# Tuning a nanobody against a putative pterin-4-alpha-carbinolamine dehydratase

How does a binder grip a surface where small hydrophobic patches lie among acidic and basic side chains? It must cover the nonpolar parts without stranding a charge that was comfortable in water. That is the problem at this largely helical site on a putative pterin-4-alpha-carbinolamine dehydratase from Carnobacteriaceae. All structures and binding effects here come from computer prediction, not laboratory tests.

Target sequence: MTDNPKDISKEEIQDKLADLDNWELVEGKKISKSYSFDDFKQALDFTNKVGQVAEDINHHPNIFLTWGKVKITIHTFQTNSLTANDFKLAQKIDQIDSQ

Starting nanobody: QVQLVESGGGLVQAGDSLRLSCAASGRTRSLELVAWFRQAPGKEREFVAAINLKDGSTYYADSVRGRFTISKDNAKNTVNLRMNSLKSEDTAIYYCAADRIFLGPPYIKPRLMDYWGQGTQVTVSS

Predicted starting complex, target first:
């Protein structure tokens, strides 16, 4: 495991959030996004794709999955804050949506 | 949006040199890494060389270290790959790729690159 988490300044957080698709800043230290789907199967399929992205970068989110809904929340446990890893994960998750 | 266009490929003899260029256009200030990958027929796309656009650090695959040099030309907004002492095993399609958020050398992977060029053929004959 080669994670090297590094805190991101508040200015960098604003810049990186602006490049993401509708992610929310939570408590100044997490980013989160909610998704709606027509049924549980679609929500589960999306969840599996998020899981693959997380494995690719060896950085993993909290995933809330229920019928027709998924909520993704990302932060770096080692720093209890946001790092470049968190934004990279969000960026790759956004690419799942772009089709 | 970023567009990457490779140039400089061609047919050369073993021992020759070639210079590849990757021209970037669009929102290029958001890029943190530019990398060259190559793919020979029937093989996986493999890493060749990369440059960190923020601090200038360079990285090379073992098979090309000492023979290939990656550099950045800020005036032309290009990243160049100088390939010396070419061998037949260097024959491949060479791709320029770019990454917006570079997490470090273990993460120079095709799946993690945000933008790709169309590729340029390099053929090295005996």
């Amino acid at each position: 495991m080669t994670d090297n988490p590094k805190d991101i300044s508040k200015e960098e957080i604003q810049d990186k959030l602006a490049d993401l698709d509708n992610w929310e800043l939570v408590e100044g230290k997490k980013i989160s996004k909610s998704y709606s789907f027509d049924d549980f199967k679609q929500a589960l399929d999306f969840t599996n794709k998020v899981g693959q992205v997380a494995e690719d970068i060896n950085h993993h989110p909290n995933i809330f999955l229920t019928w027709g809904k998924v909520k993704i929340t990302i932060h770096t446990f080692q720093t209890n804050s946001l790092t470049a890893n968190d934004f990279k994960l969000a960026q790759k998750i956004d690419q799942i949506d772009s089709q | 949006q970023v567009q990457l266009v490779e140039s400089g490929g061609g047919l050369v003899q073993a021992g020759d040199s070639l210079r590849l260029s990757c021209a970037a256009s669009g929102r290029t200030r958001s890029l943190e890494l530019v990398a060259w990958f190559r793919q020979a027929p029937g093989k996986e796309r493999e890493f060749v060389a990369a440059i960190n656009l923020k601090d200038g650090s360079t990285y090379y695959a073992d098979s090309v270290r000492g023979r290939f040099t990656i550099s950045k030309d800020n005036a032309k907004n290009t990243v160049n790959l100088r390939m010396n002492s070419l061998k037949s095993e260097d024959t491949a399609i060479y791709y320029c790729a770019a990454d917006r958020i570079f997490l470090g050398p273990p993460y120079i992977k095709p799946r993690l690159m945000d933008y790709w060029g169309q590729g340029t053929q390099v053929t090295v004959s005996s």

Residues are numbered sequentially along each chain, not by an antibody scheme. The nanobody binds mainly through CDR3, where Ile101 and Leu103 cover the target around Ala84 and Lys88, while Tyr107 and Leu112 rest on its Ile57. Asp99, Arg111 and Asp114 form salt bridges with the target's Lys88, Asp56 and Lys92, respectively. In CDR1, Arg27 pairs with the target's Asp19, and Glu32 with its Lys16. Each step mutates the incumbent, the best design so far, and is judged against it.

1. R27H+R100H appears highly detrimental to predicted binding. Originally, Arg27 pairs with the target's Asp19 and Arg100 lies against its Gln91, but the mutant cannot be placed reliably on the target. Histidine is shorter and mostly uncharged, so lost reach and charge are plausible causes, though either mutation could be responsible.

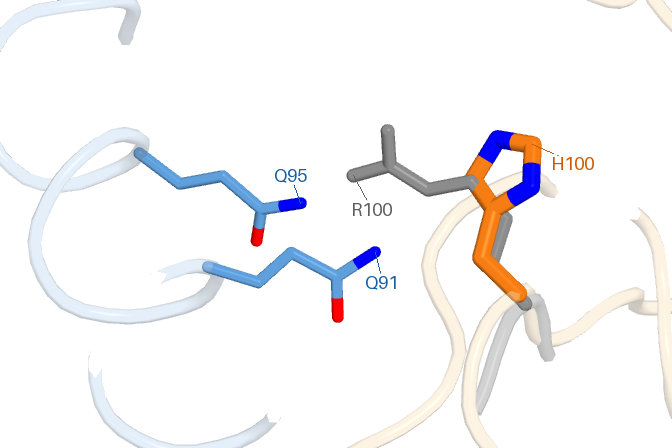
R100H near the target's Gln91 and Gln95, with the old side chain gray, the new one orange and target residues blue. Only one of the repeated predictions is pictured each time, with dashes for its possible hydrogen bonds; only those that persist from model to model count as bonds in the text.

2. I101Y greatly weakens predicted binding to the target. Ile101 sits against the target's Ala84, Phe87 and Lys88, and its backbone hydrogen-bonds to Lys88. With tyrosine, no trustworthy complex emerges, suggesting that the loop in this design cannot accommodate the larger ring. The starting design remains the incumbent.

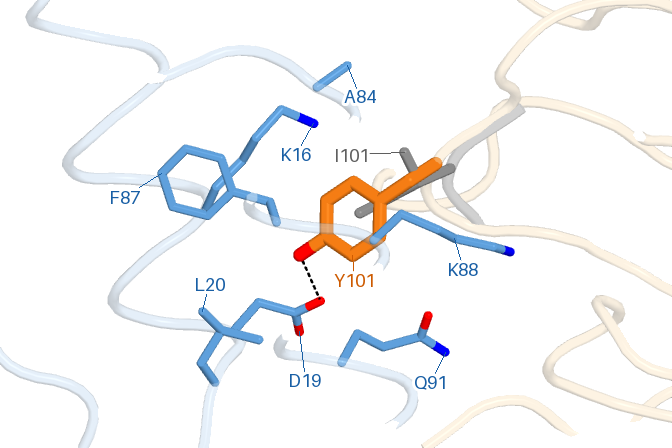
I101Y among the target's Lys16, Asp19, Leu20, Ala84, Phe87, Lys88 and Gln91.

3. With R100Y+R111S applied, binding is predicted to be sharply reduced. The nanobody gives up the arginine beside the target's Gln91 and the one paired with its Asp56, and its position becomes uncertain. Neither replacement can form a salt bridge, but their effects cannot be separated.

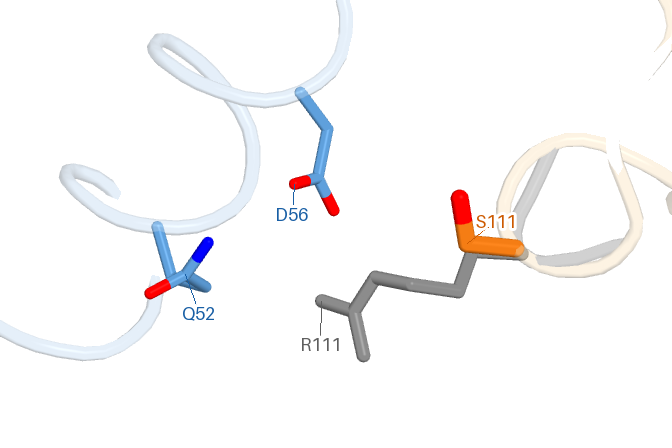
R111S near the target's Gln52 and Asp56.

4. Relative to the incumbent, S30N+L112M makes the nanobody a better predicted binder. Position 30, in CDR1, has no lasting target contact before or after. Met112 keeps leucine's contact with the target's Ile57 and its backbone hydrogen bond to Lys88, and now also packs against Asp56 and Lys88. A longer, flexible side chain may follow this surface better, although Asn30 could contribute indirectly. Both mutations are carried forward.

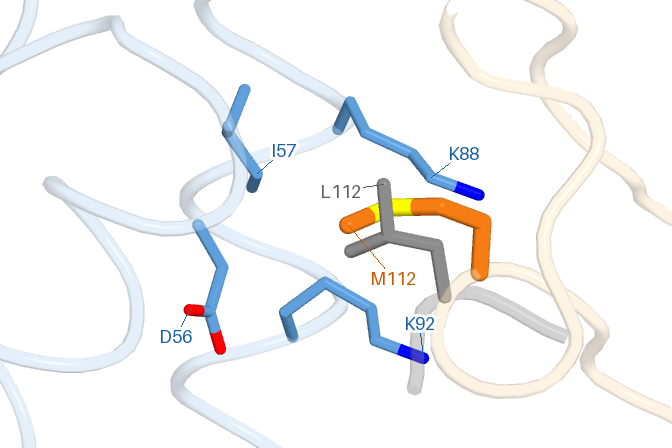
L112M among the target's Asp56, Ile57, Lys88 and Lys92.

5. After Y107K+D114E, the nanobody likely binds more loosely, according to the model. Lys107 preserves tyrosine's hydrogen bond to the backbone of the target's Ile57 but no longer packs against that residue. Glu114 trades aspartate's hydrogen bond to the target's Gln95 for one to Gln91, while the nanobody's Arg100 shifts its packing from Gln91 to Asp19. Lost nonpolar cover on Ile57 is one possible cause.

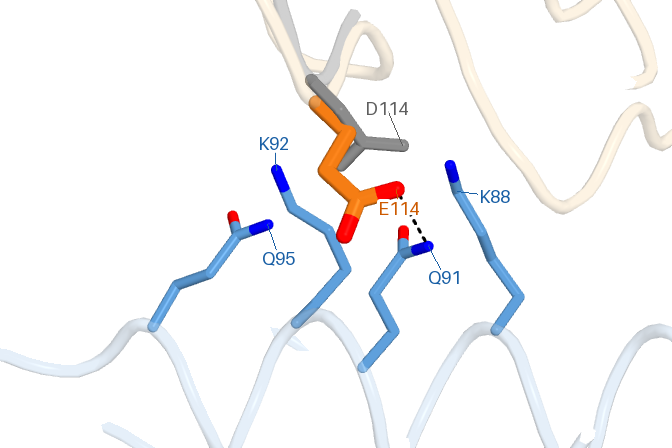
D114E near the target's Lys88, Gln91, Lys92 and Gln95.

6. R100Y+Y107W appears very damaging to modelled binding. In the incumbent, Arg100 forms a salt bridge with the target's Asp19 and touches Gln91, while Tyr107 both covers and hydrogen-bonds to Ile57. The mutant finds no convincing orientation. It lacks arginine's charge and tyrosine's hydroxyl at these positions, and either loss might matter.

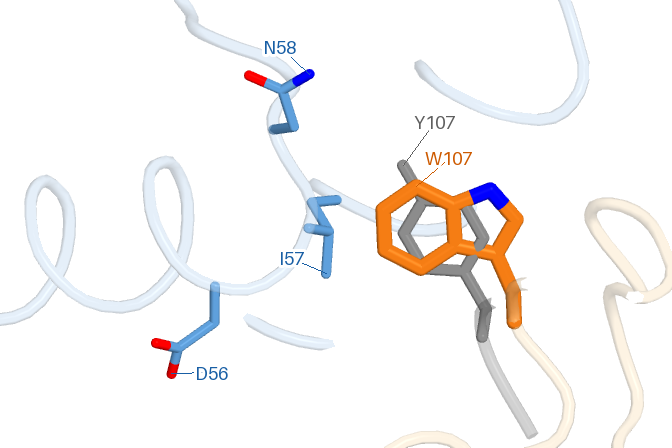
Y107W near the target's Asp56, Ile57 and Asn58.

7. R100M+L103A severely weakens predicted binding. Methionine is long, like arginine, but cannot pair with the target's Asp19. Alanine is probably too small to cover its Ala84, Asn85 and Lys88 as Leu103 does. The resulting complex is too uncertain to show which loss counts more.

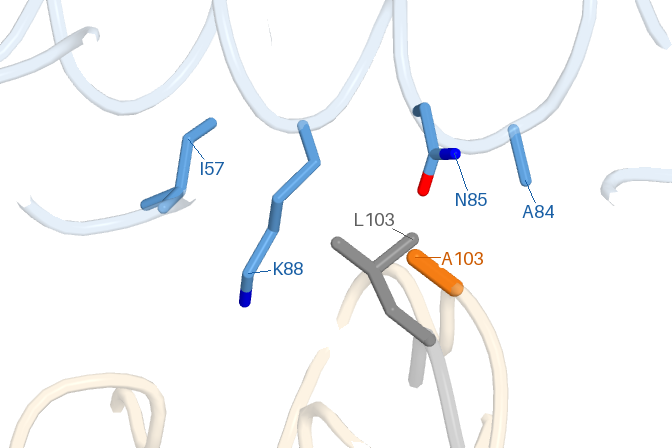
L103A near the target's Ile57, Ala84, Asn85 and Lys88.

8. With D99Y+R111K applied, predicted binding falls steeply. Asp99 normally pairs with the target's Lys88 and Arg111 with its Asp56, but no dependable arrangement remains. Lysine keeps the positive charge whereas tyrosine discards the negative one, which casts suspicion on position 99 without settling the matter.

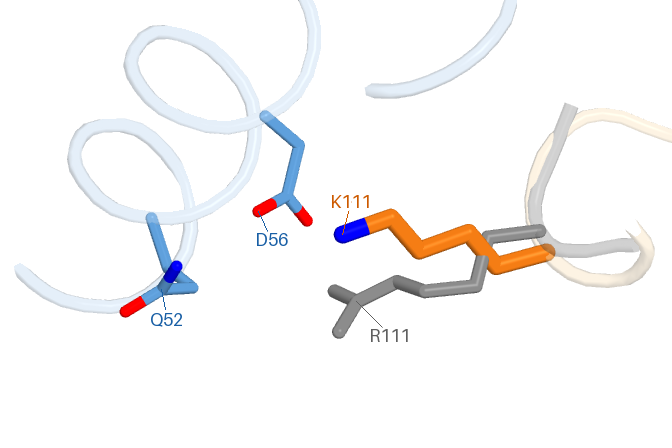
R111K near the target's Gln52 and Asp56.

9. Relative to the incumbent, L103I yields a better binder in the prediction. Ile103 retains leucine's contacts with the target's Ala84, Asn85 and Lys88 and also reaches Ile57. The two side chains are isomers, so branching nearer the backbone presumably fits this patch better. Elsewhere, the nanobody's Asp114 moves its hydrogen bond from the target's Gln95 to Gln91, and Arg100 leaves Gln91. The mutation is kept.

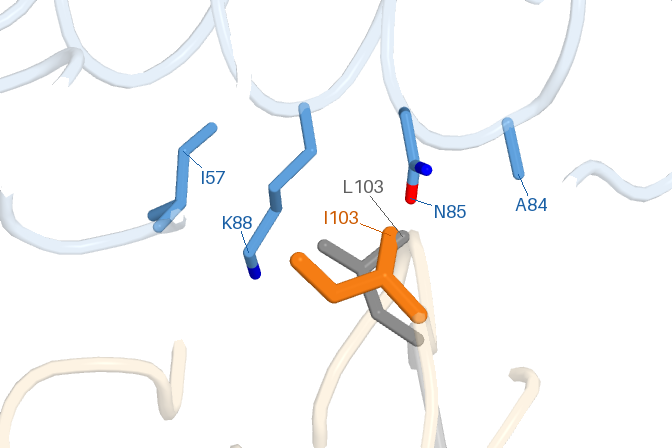
L103I among the target's Ile57, Ala84, Asn85 and Lys88.

10. After I101Y+R111N, the nanobody is predicted to bind about as before. Tyr101 gives up isoleucine's contact with the target's Ala84 and the backbone bond to Lys88. It keeps Phe87, Lys88 and Gln91, extends to Lys16 and Leu20, and hydrogen-bonds to the Lys16 backbone. Asn111 loses the target's Asp56 but retains a backbone bond to Lys92. The nanobody's Arg27 and Arg29 gain salt bridges to the target's Asp15, while Met112 slips off Lys88. Gains and losses seem to balance, and the incumbent stays.

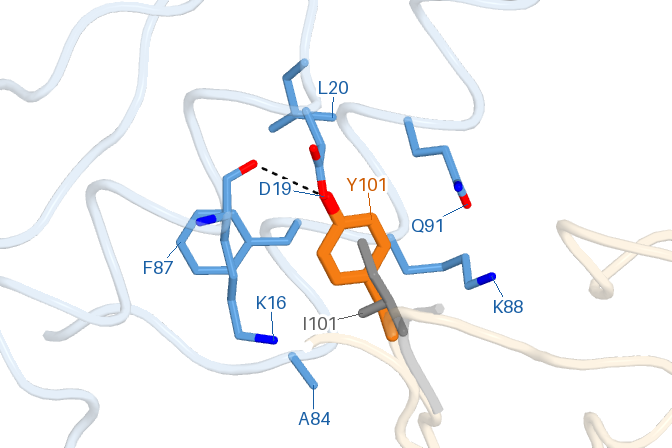
I101Y with the target's Lys16, Asp19, Leu20, Ala84, Phe87, Lys88 and Gln91.

11. I101Q+I103L appears strongly unfavorable for predicted binding. Gln101 hydrogen-bonds to the target's Lys16 but loses Phe87, Gln91 and the backbone bond to Lys88. Restoring Leu103 forfeits that position's contact with the target's Ile57. The nanobody's Arg100 and Asp114 return to Gln91 and Gln95, respectively. A new polar contact apparently cannot repay the hydrophobic packing lost across both positions.

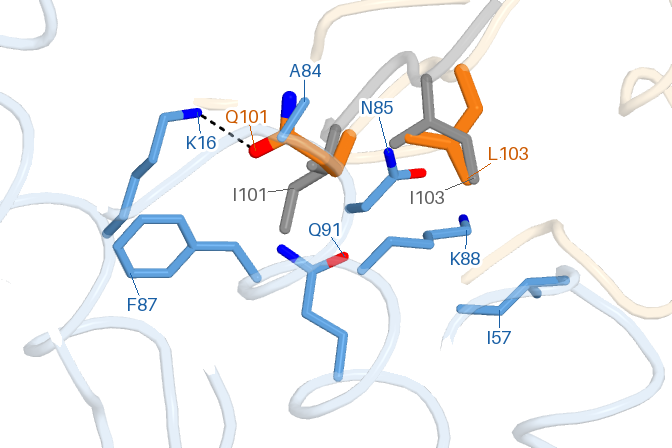
I101Q+I103L among the target's Lys16, Ile57, Ala84, Asn85, Phe87, Lys88 and Gln91.

12. I101Y leaves predicted binding essentially unchanged, and the incumbent stands. The ring again spans the target's Lys16, Leu20, Phe87, Lys88 and Gln91, bonding to the Lys16 backbone. The nanobody's Arg29 gains Asp15, and Met112 loses its packing on Lys88. The resemblance to step 10 suggests that Arg111's salt bridge is dispensable in this setting. The contrast with step 2 shows that context matters: with Asn30, Ile103 and Met112 present, tyrosine is tolerated.

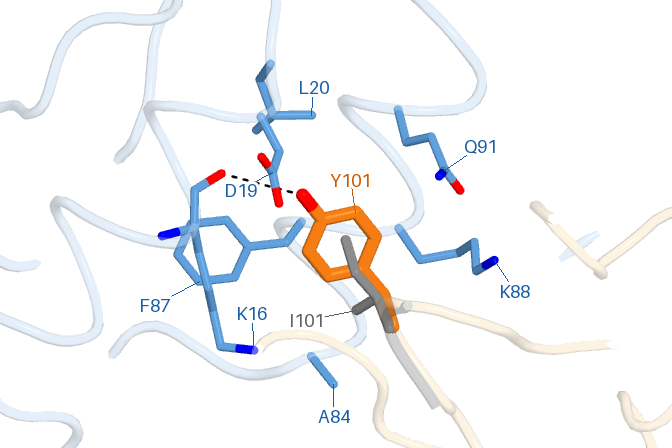
I101Y beside the target's Lys16, Asp19, Leu20, Ala84, Phe87, Lys88 and Gln91.

13. With R27K+I101L applied, binding is expected to be much reduced. Lys27 keeps arginine's charge but loses the salt bridge to the target's Asp19. Leu101 preserves most of isoleucine's contacts, exchanging the target's Gln91 for Lys16. The nanobody's Ile103 leaves Asn85, its Asp114 moves from Gln91 to Lys92 and Gln95, and its Met112 gains a backbone bond to Lys92. These mixed changes do not readily explain so large a drop.

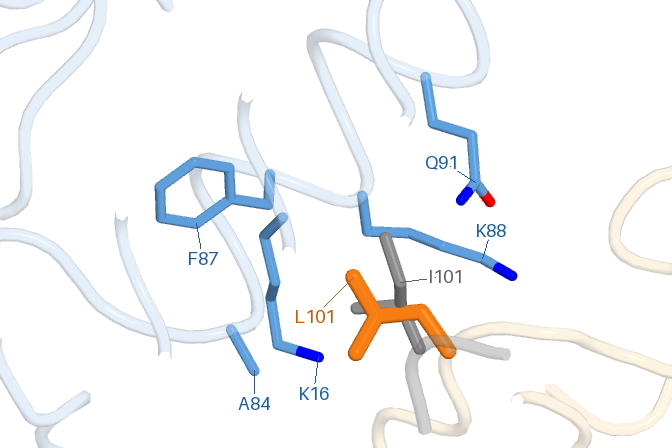
I101L among the target's Lys16, Ala84, Phe87, Lys88 and Gln91.

14. Relative to the incumbent, D99F+R111L makes the nanobody a far poorer predicted binder. Nonpolar side chains replace the partners of the target's Lys88 and Asp56, and no credible bound structure results. Since position 111 loses its charge harmlessly in step 10, the missing acid at 99 is the likelier cause, though leucine may bring its own cost.

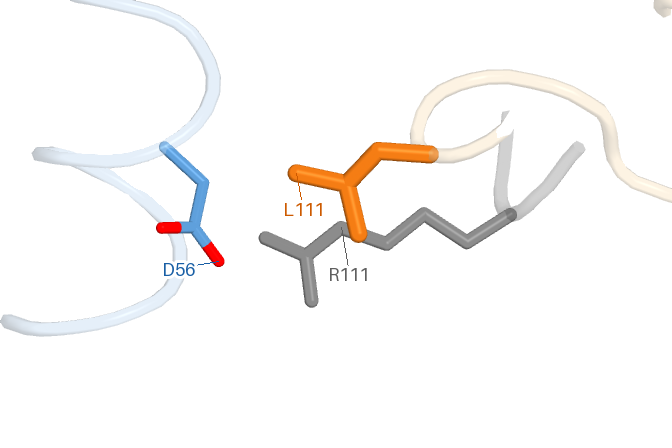
R111L near the target's Asp56.

15. After D99E+I101Y, the nanobody likely binds tighter, as modelled. Glu99 keeps the salt bridge to the target's Lys88 and now packs against it too, while Tyr101 repeats the contacts of step 12. The nanobody's Arg29 pairs with the target's Asp15, and Arg100 lies against Asp19. Because tyrosine alone is neutral, the comparison credits D99E in this background, perhaps because its extra methylene lets it lie along the lysine. Both mutations join the incumbent.

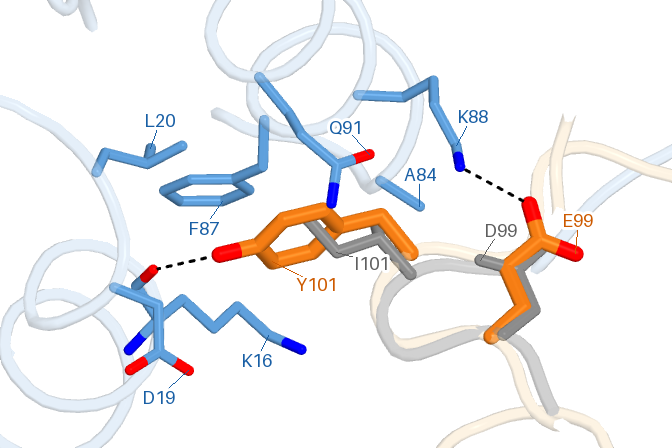
D99E+I101Y with the target's Lys16, Asp19, Leu20, Ala84, Phe87, Lys88 and Gln91.

16. Y107N appears highly detrimental to computed binding. Tyr107 packs against the target's Ile57 and hydrogen-bonds to its backbone, whereas Asn107 makes no persistent contact. Asparagine can form hydrogen bonds, but it is probably too short to reach and has no ring to cover the isoleucine. The mutation is discarded.

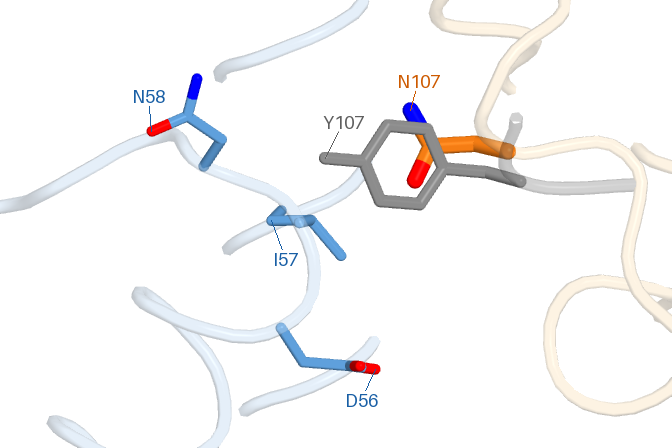
Y107N near the target's Asp56, Ile57 and Asn58.

The best design overall is that of step 15, carrying S30N+D99E+I101Y+L103I+L112M. It is predicted to bind far better than the starting nanobody, although confidence in its interface is only moderate.

Final nanobody: QVQLVESGGGLVQAGDSLRLSCAASGRTRNLELVAWFRQAPGKEREFVAAINLKDGSTYYADSVRGRFTISKDNAKNTVNLRMNSLKSEDTAIYYCAAERYFIGPPYIKPRMMDYWGQGTQVTVSS

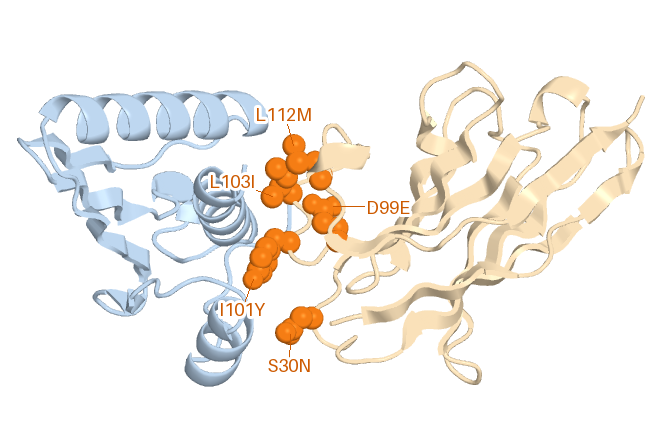
The final complex, with the target pale blue, the nanobody pale orange and side chains that differ from the start as orange spheres.

For this target, the predictions favor close nonpolar packing bordered by matched charges. The target's Ile57 is best covered by the nanobody's Ile103, Tyr107 and Met112, with Tyr107 also bonding to its backbone. The target's Lys88 favors an acid at position 99, preferably glutamate when Tyr101 is present. Position 101 suits a side chain that packs against the target's Phe87: isoleucine, or tyrosine once the rest of the design accommodates it. Around the edge, the nanobody's Arg29, Glu32, Arg100 and Arg111 pair with the target's Asp15, Lys16, Asp19 and Asp56, respectively, though the last pairing seems expendable.

The predictions argue most directly against a small polar residue at 107. They also disfavor aromatics at 99, glutamine or leucine at 101, alanine at 103 and any tested replacement of Arg100, but those changes all come with a second mutation, so their individual costs remain uncertain.